# Designing a minibinder for a Fluviicola DUF695 protein

The target is a DUF695 domain-containing protein from Fluviicola.

Target sequence: MNLFGFFQRKKKKATNENITHMDENHLVVIQFFYGIEDLNELHELEKQLDSNIKDSELGKYEGHDISMDFGDGYLYFNGKNADQIFQSIKPILEQHYFMDKSVATLRFGSFENPAAEERDFLIRFSKLQEN

Starting binder: MRLEVIAERRVGDVPFEIARSDGRLYLVILRSTLERLPPEDRREFREAAIALGAVRQVPSPDPEQVYFLLR

Co-folded model of the target and the binder:
């Protein structure tokens, strides 16, 4: 599966002559399992993510991809710095129980840059357990 | 990429479009239409969309629309 296929389709019309620039177009994709009967909780998360990334001017939240049975899903972000994007959204993701065990994949370059480094990070729900 | 609308359809009173882009078919519905539905009606619409071939809900370039990728 092409984890970054959404970005490939979005950037399909880039000119051939501009592929030599240093790549400051980074991507972040969150892969998660949702498992809830409606999208209300996902929409609440999305409002927080969208507001956060706009307020911080770190990039753009592009939306979600989710299977029709509300199982596996993906959240898409892009901007100049994948580390900064991820550090800003990670606390938000950690507040939502259905994001437990999701995986963030950071790509330090555009889809068109085959040399771009990728890193994966596990996300855990941060609610404290008091016994 | 621009979608080419190829059909306008309904499930009950819920209108939507079938559109083509880049060799793929999409079911397109207004977000406000979908959000106003009671939970039972949203579930029924989703089941009808699956019967029409919907496999994923995908990002929309228009925030006022919801896109379902069709098989």
């Amino acid at each position: 599966m092409n984890l970054f296929g959404f970005f490939q389709r979005k950037k399909k019309k880039a000119t051939n002559e501009n592929i030599t620039h240093m790549d400051e177009n980074h991507l972040v994709v969150i892969q998660f399992f949702y498992g809830i009967e409606d999208l209300n909780e996902l929409h609440e998360l999305e409002k927080q993510l969208d507001s956060n990334i706009k307020d911080s001017e770190l990039g753009k939240y592009e939306g979600h991809d989710i299977s029709m049975d509300f199982g596996d899903g993906y959240l898409y972000f892009n901007g100049k710095n994948a580390d900064q994007i991820f550090q800003s959204i990670k606390p938000i993701l950690e507040q939502h129980y259905f994001m437990d065990k999701s995986v963030a994949t950071l790509r330090f370059g555009s889809f068109e840059n085959p040399a771009a480094e990728e890193r994966d990070f596990l996300i855990r729900f941060s609610k404290l357990q008091e016994n | 990429m621009r979608l080419e609308v190829i059909a306008e359809r309904r499930v009950g009173d819920v209108p939507f479009e079938i559109a083509r882009s880049d060799g793929r078919l999409y079911l397109v519905i207004l977000r406000s239409t979908l959000e106003r539905l009671p939970p039972e009606d949203r579930r029924e619409f989703r089941e009808a969309a699956i019967a029409l071939g919907a496999v994923r809900q995908v990002p929309s370039p228009d925030p006022e629309q919801v896109y379902f990728l069709l098989r």

All structures and binding effects here are computed estimates that only experiments could confirm.

## The binder's fourth strand and second helix

Q: Is the binder replacement R56W predicted to weaken or strengthen its grip on the target?

A: Weaken it. In the starting design, binder R56 lies along target D65, I66 and S67, forms salt bridges with D65 and D72, and hydrogen-bonds to the D72 backbone. The variant cannot be placed reliably, plausibly because neutral tryptophan cannot pair with these acids. The start remains the reference, the best design so far, on which each new design is built.

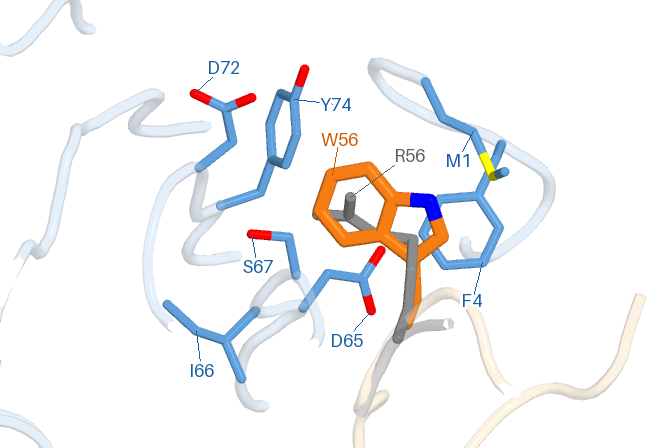
R56W near target D65, I66, S67 and D72, with the old side chain gray, the new one orange and target residues blue. Each close-up shows one of several predicted models, with close polar atoms joined by dashes; the text counts only contacts that most of the models share.

Q: Does Y26F + A49E enhance predicted binding?

A: No, it reduces it sharply. Binder Y26 has no lasting target contact, while A49 grazes target M68. The variant's position is uncertain. A charge beside methionine may be unwelcome, or the lost tyrosine hydroxyl may matter to the fold.

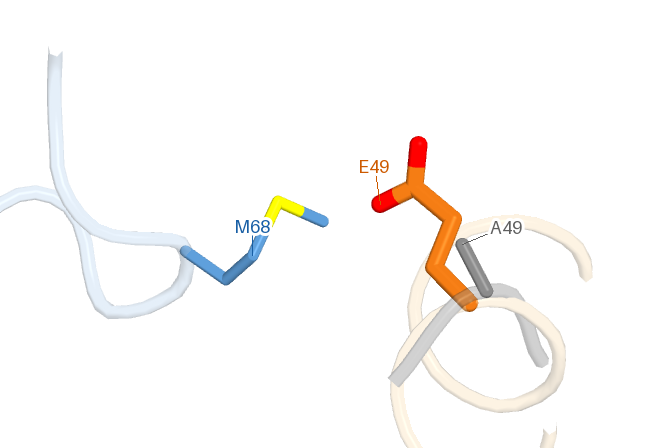
A49E near target M68, with the variant overlaid on the earlier pose.

Q: Would you expect A54W + V55Y to destabilise the complex?

A: Yes, the modelled complex is greatly destabilised. Binder A54 rests against target M68, and V55 shares a backbone hydrogen bond with it. No dependable arrangement emerges, perhaps because two large rings crowd a place where the backbones must meet.

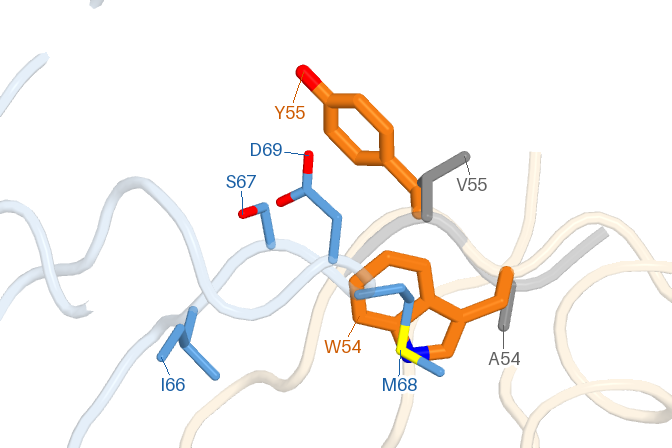
A54W + V55Y near target S67, M68 and D69, overlaid on the earlier pose.

Q: What is the impact of R46K + V55T on binding strength?

A: Predicted strength increases, and this design becomes the reference. Binder R46 leans on target F70; K46 also contacts M68 and hydrogen-bonds to its backbone. Binder T55 keeps valine's backbone bond to M68, and its branched shape suits a strand. Elsewhere, binder R24 comes against target R9. The added contacts may help, but neither replacement can claim the gain alone.

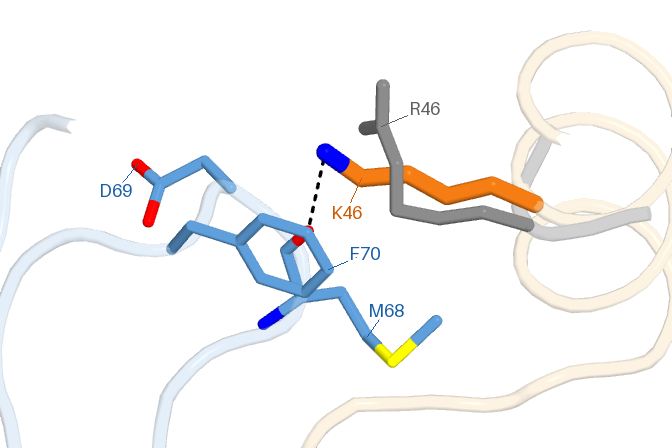
R46K beside target M68, D69 and F70.

Q: Is predicted binding preserved, improved or reduced following Q57M?

A: Reduced. Binder Q57 hydrogen-bonds to target H64 and pairs its backbone with I66. Methionine keeps the backbone bond and adds hydrophobic contact with target L39 and I66, but loses the H64 bond. That polar partnership seems worth more than the extra packing.

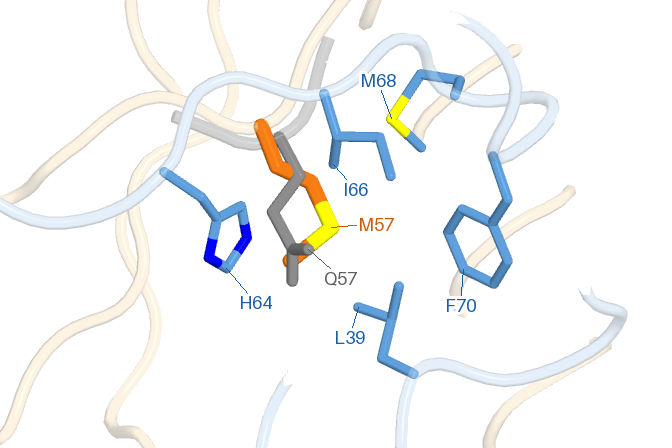
Q57M among target L39, H64 and I66.

Q: Does R2K + I50L weaken or strengthen the modelled grip?

A: It weakens it greatly. Binder R2 has no regular partner on the target, whereas I50 presses against target M68. Both replacements look conservative, yet the binding mode becomes uncertain. Leucine's different branching may fit M68 poorly, though R2K could also contribute.

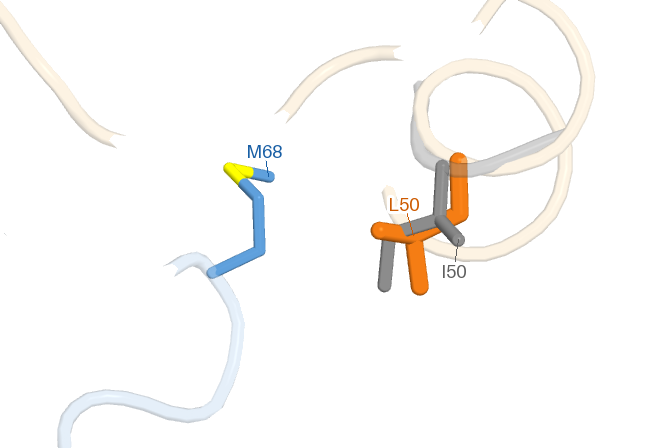
I50L near target M68, overlaid on the earlier pose.

## Around target H43, H64 and D65

Q: Does the E35I + V58Q variant enhance binding?

A: No, predicted binding falls steeply, and the variant finds no reliable placement. In the reference, binder E35 only brushes target H43, and V58 only brushes target H64 and D65. Such light contacts do not explain so large a loss.

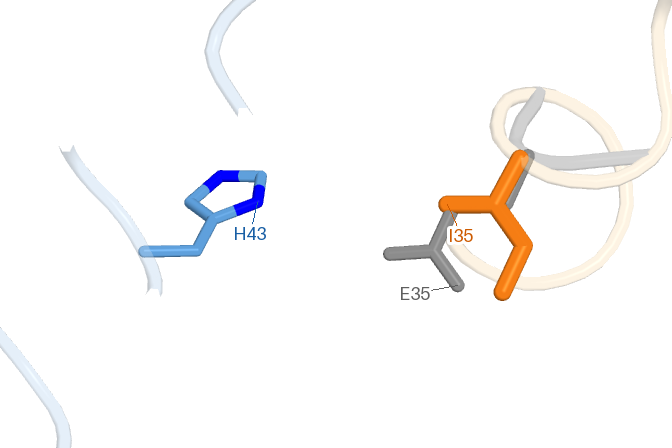
E35I near target H43, overlaid on the earlier pose.

Q: Would you expect Q57E to destabilise the complex?

A: No, the complex is predicted to be stabilised, and this design is the new reference. Binder E57 retains glutamine's hydrogen bond to target H64 and backbone bond to I66, and now also nestles against H64. Glutamate has nearly the same shape, but its charged end is a stronger hydrogen-bond acceptor. Together with the methionine result, this suggests that the position rewards a good partner for histidine.

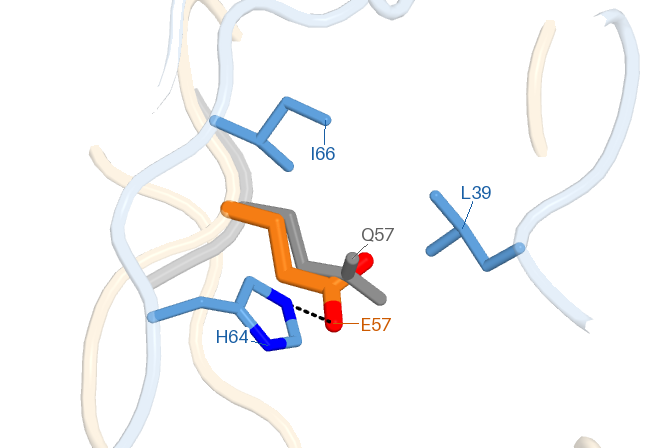
Q57E beside target L39, H64 and I66.

Q: How does R56I + E57R affect binding strength?

A: Computed strength decreases greatly, leaving no trustworthy pose. Isoleucine cannot reproduce binder R56's salt bridges to target D65 and D72, and arginine reverses the charge facing target H64. Either could be costly.

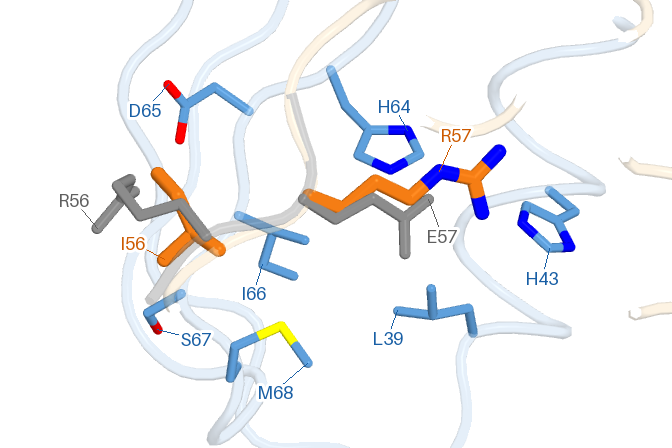
R56I + E57R near target H64, D65, I66 and S67, overlaid on the earlier pose.

Q: Is binding preserved, improved or reduced following R56Q + E57L?

A: Much reduced in the prediction, with the binder's position unresolved. Glutamine at binder 56 can hydrogen-bond but has no charge for target D65 and D72, while leucine's side chain cannot bond to target H64. Polarity alone at 56 apparently does not rescue this pair.

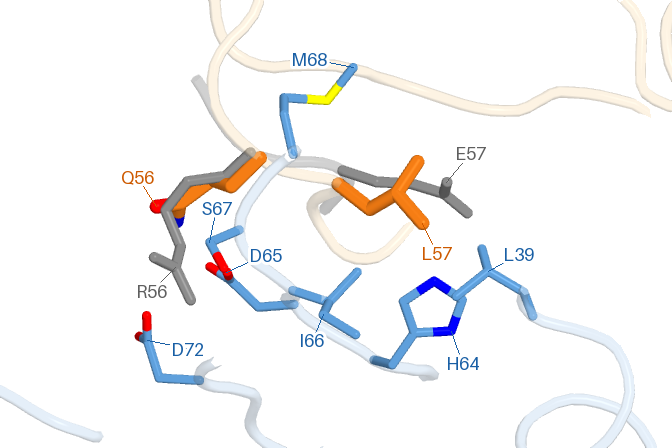
R56Q + E57L near target H64, D65 and D72, overlaid on the earlier pose.

Q: Would T55A + E57Y + V58L weaken or strengthen the grip?

A: The predicted grip is far weaker. In the reference, binder T55 and E57 bond to the backbones of target M68 and I66, E57 also engages H64, and V58 skims H64 and D65. The variant has no settled pose. Removing two strand-favoring branched residues may loosen the pairing, and tyrosine may be too bulky to stand in for glutamate.

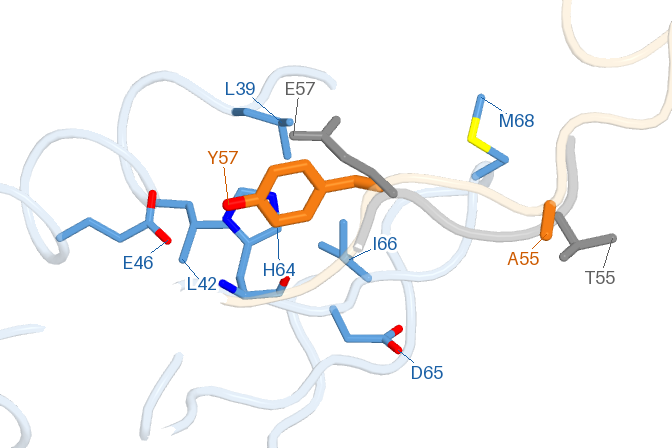
T55A + E57Y near target H64, I66 and M68, overlaid on the earlier pose.

## The M68 pocket and the scaffold behind it

Q: Does A49I + A54I enhance computed binding?

A: No, it reduces it severely. Both binder alanines border target M68, A49 lightly and A54 more closely, and with isoleucines the complex cannot be modelled with confidence. As with A54W + V55Y, added bulk may take up room that the methionine needs.

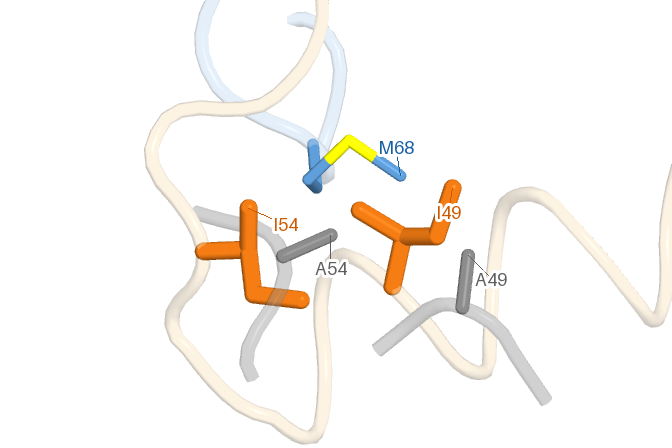
A49I + A54I near target M68, overlaid on the earlier pose.

Q: Would you expect L30P to destabilise the complex?

A: No, predicted stability stays about the same, so the reference is kept. Neither leucine nor proline at binder 30 holds a target contact. Proline often disrupts strands because it lacks a backbone NH, but this spot in the third strand appears to tolerate it.

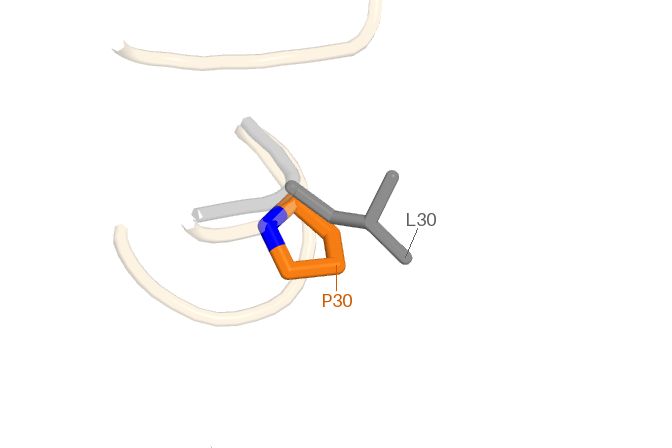
L30P, with no target residue close enough to be drawn.

Q: What does V11I do to binding strength?

A: Predicted strength decreases greatly. Binder position 11, in the first strand, has no sustained target contact before or after, so the contacts offer no explanation. An indirect effect on the fold is possible.

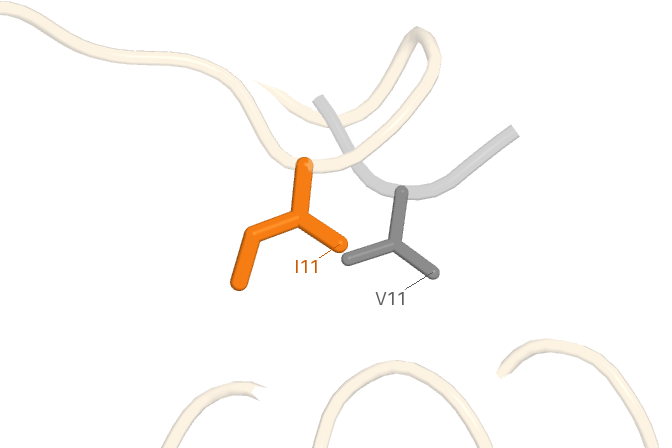
V11I, with no target residue near enough to appear.

## The loop at P59 and the surroundings of target M68

Q: Is predicted binding preserved, improved or reduced following A49E + P59Y?

A: Reduced. Binder P59 sits against target F6, G63, H64, D65 and Y76. With tyrosine the binder shifts, and Y59 meets target E46 and H64 instead, forming a backbone hydrogen bond with H64. Binder E49 contacts target M68 more fully than alanine does. These gains apparently fail to repay the loss of proline's compact fit, though glutamate may carry its own cost.

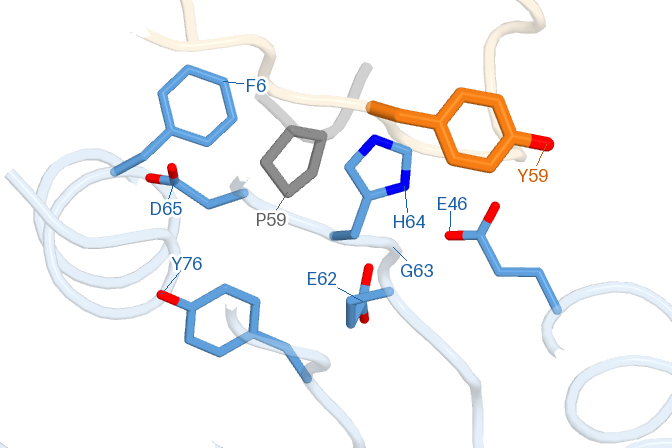
P59Y near target F6, E46, H64 and Y76.

Q: Does I50V + A54L + F68R weaken or strengthen the predicted grip?

A: It weakens it drastically, and no credible pose remains. Binder I50, A54 and F68 all cradle target M68. Shrinking one, enlarging another and giving the third a charge probably spoils this hydrophobic pocket, though their shares cannot be separated.

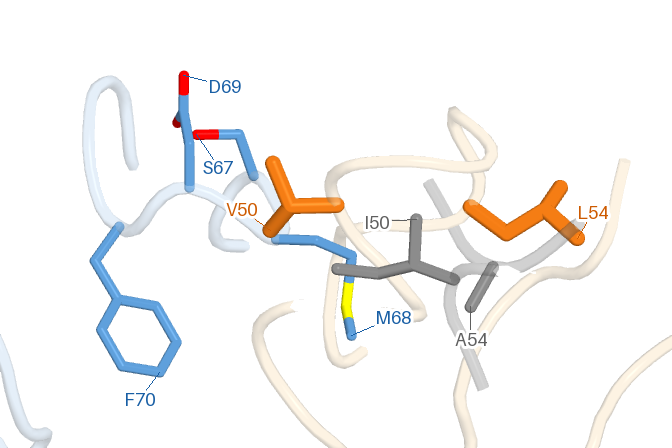
I50V + A54L near target M68 and F70, overlaid on the earlier pose.

Q: Does the D22E + V58T variant enhance binding?

A: No, predicted binding is essentially unaltered, and the reference stands. Binder D22 has no persistent contact, and the longer glutamate only just reaches target R9. Binder T58, similar in shape to valine, keeps the same faint touch on target H64 and D65.

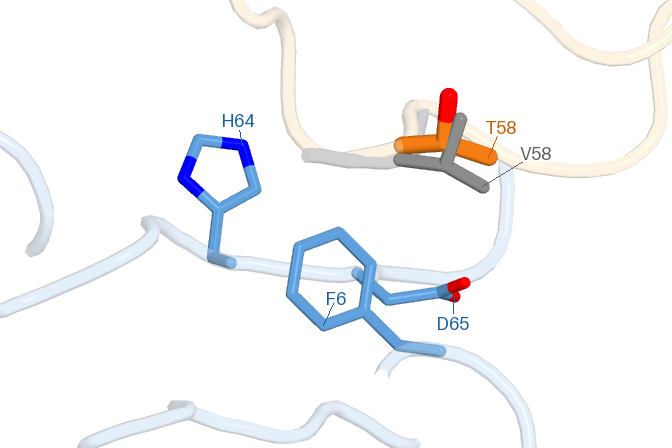
V58T near target F6, H64 and D65.

Q: Would you expect P59F to destabilise the complex?

A: Yes, greatly, according to the prediction. The binder shifts as F59 leaves proline's site by target F6 and Y76, contacting E46, Y61 and G63 and bonding to the H64 backbone. Binder R31 gains contact with target H43, and binder E57 with target L39 and I66, but binder R56 loses its salt bridge to target D72. Both aromatic replacements at 59 accompany a shift, suggesting that a large ring does not fit the original site.

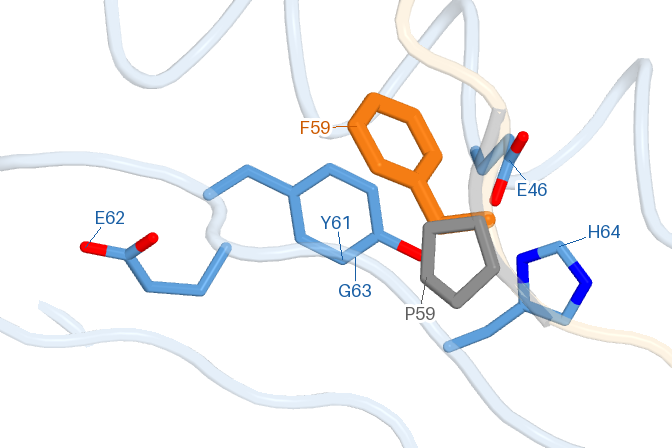
P59F near target E46, Y61, G63 and H64, with the old binder overlaid on the new pose.

Q: What is the impact of I29V + K46R + E47R on binding strength?

A: Predicted strength increases, making this design the reference. Restored binder R46 rests against target M68 and F70 but lacks lysine's hydrogen bond to the M68 backbone, so that bond appears dispensable. Binder positions 29 and 47 make no stable target contact before or after. The contacts do not explain the gain, and no single replacement can be credited.

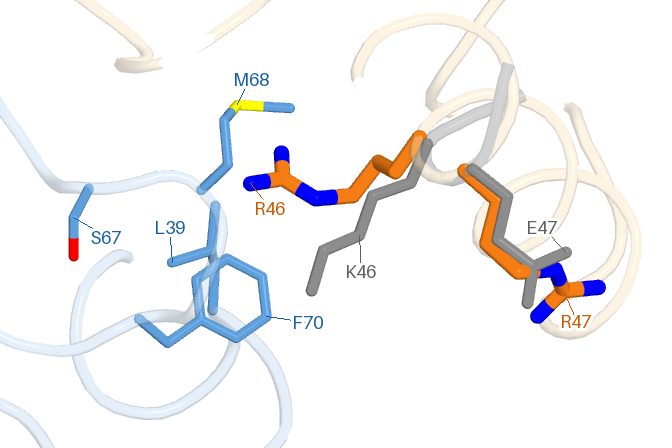
K46R + E47R near target S67, M68 and F70.

## What this target wants

The best design overall differs from the start by I29V + E47R + V55T + Q57E, with position 46 back to arginine. It is predicted to bind far better than the start, through a confidently modelled interface.

Final binder: MRLEVIAERRVGDVPFEIARSDGRLYLVVLRSTLERLPPEDRREFRRAAIALGATREVPSPDPEQVYFLLR

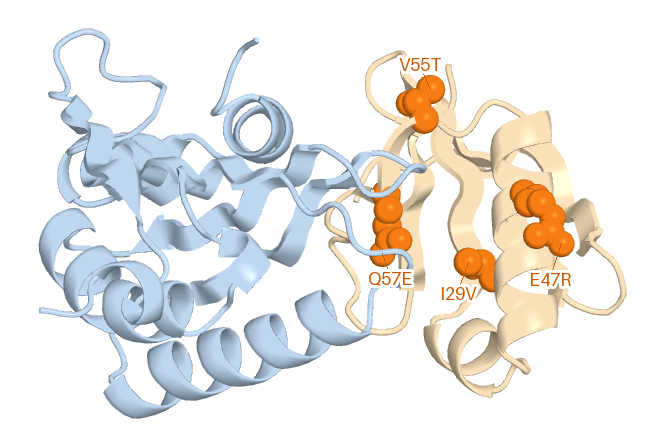
The final complex, with the target pale blue, the binder pale orange and side chains that differ from the start shown as orange spheres.

The predictions favor a binder strand that pairs through positions 55 and 57 with the backbones of target M68 and I66. Along it, they favor a small branched residue at 55, arginine at 56 for target D65 and D72, and a hydrogen-bond acceptor at 57, preferably glutamate, for target H64. Compact proline at 59 suits the site by target F6 and Y76.

Target M68 appears to want a close-fitting hydrophobic pocket, supplied by binder I50, A54 and F68, with small A49 at its edge. A long basic side chain at binder 46, arginine or lysine, covers target M68 and F70.

The predictions argue against removing the charge at binder 56, making 57 hydrophobic, or placing an aromatic ring at 59. They also disfavor reshaping the M68 pocket, though that evidence comes from combined replacements. Even away from the interface, a change as small as V11I can carry a large predicted cost.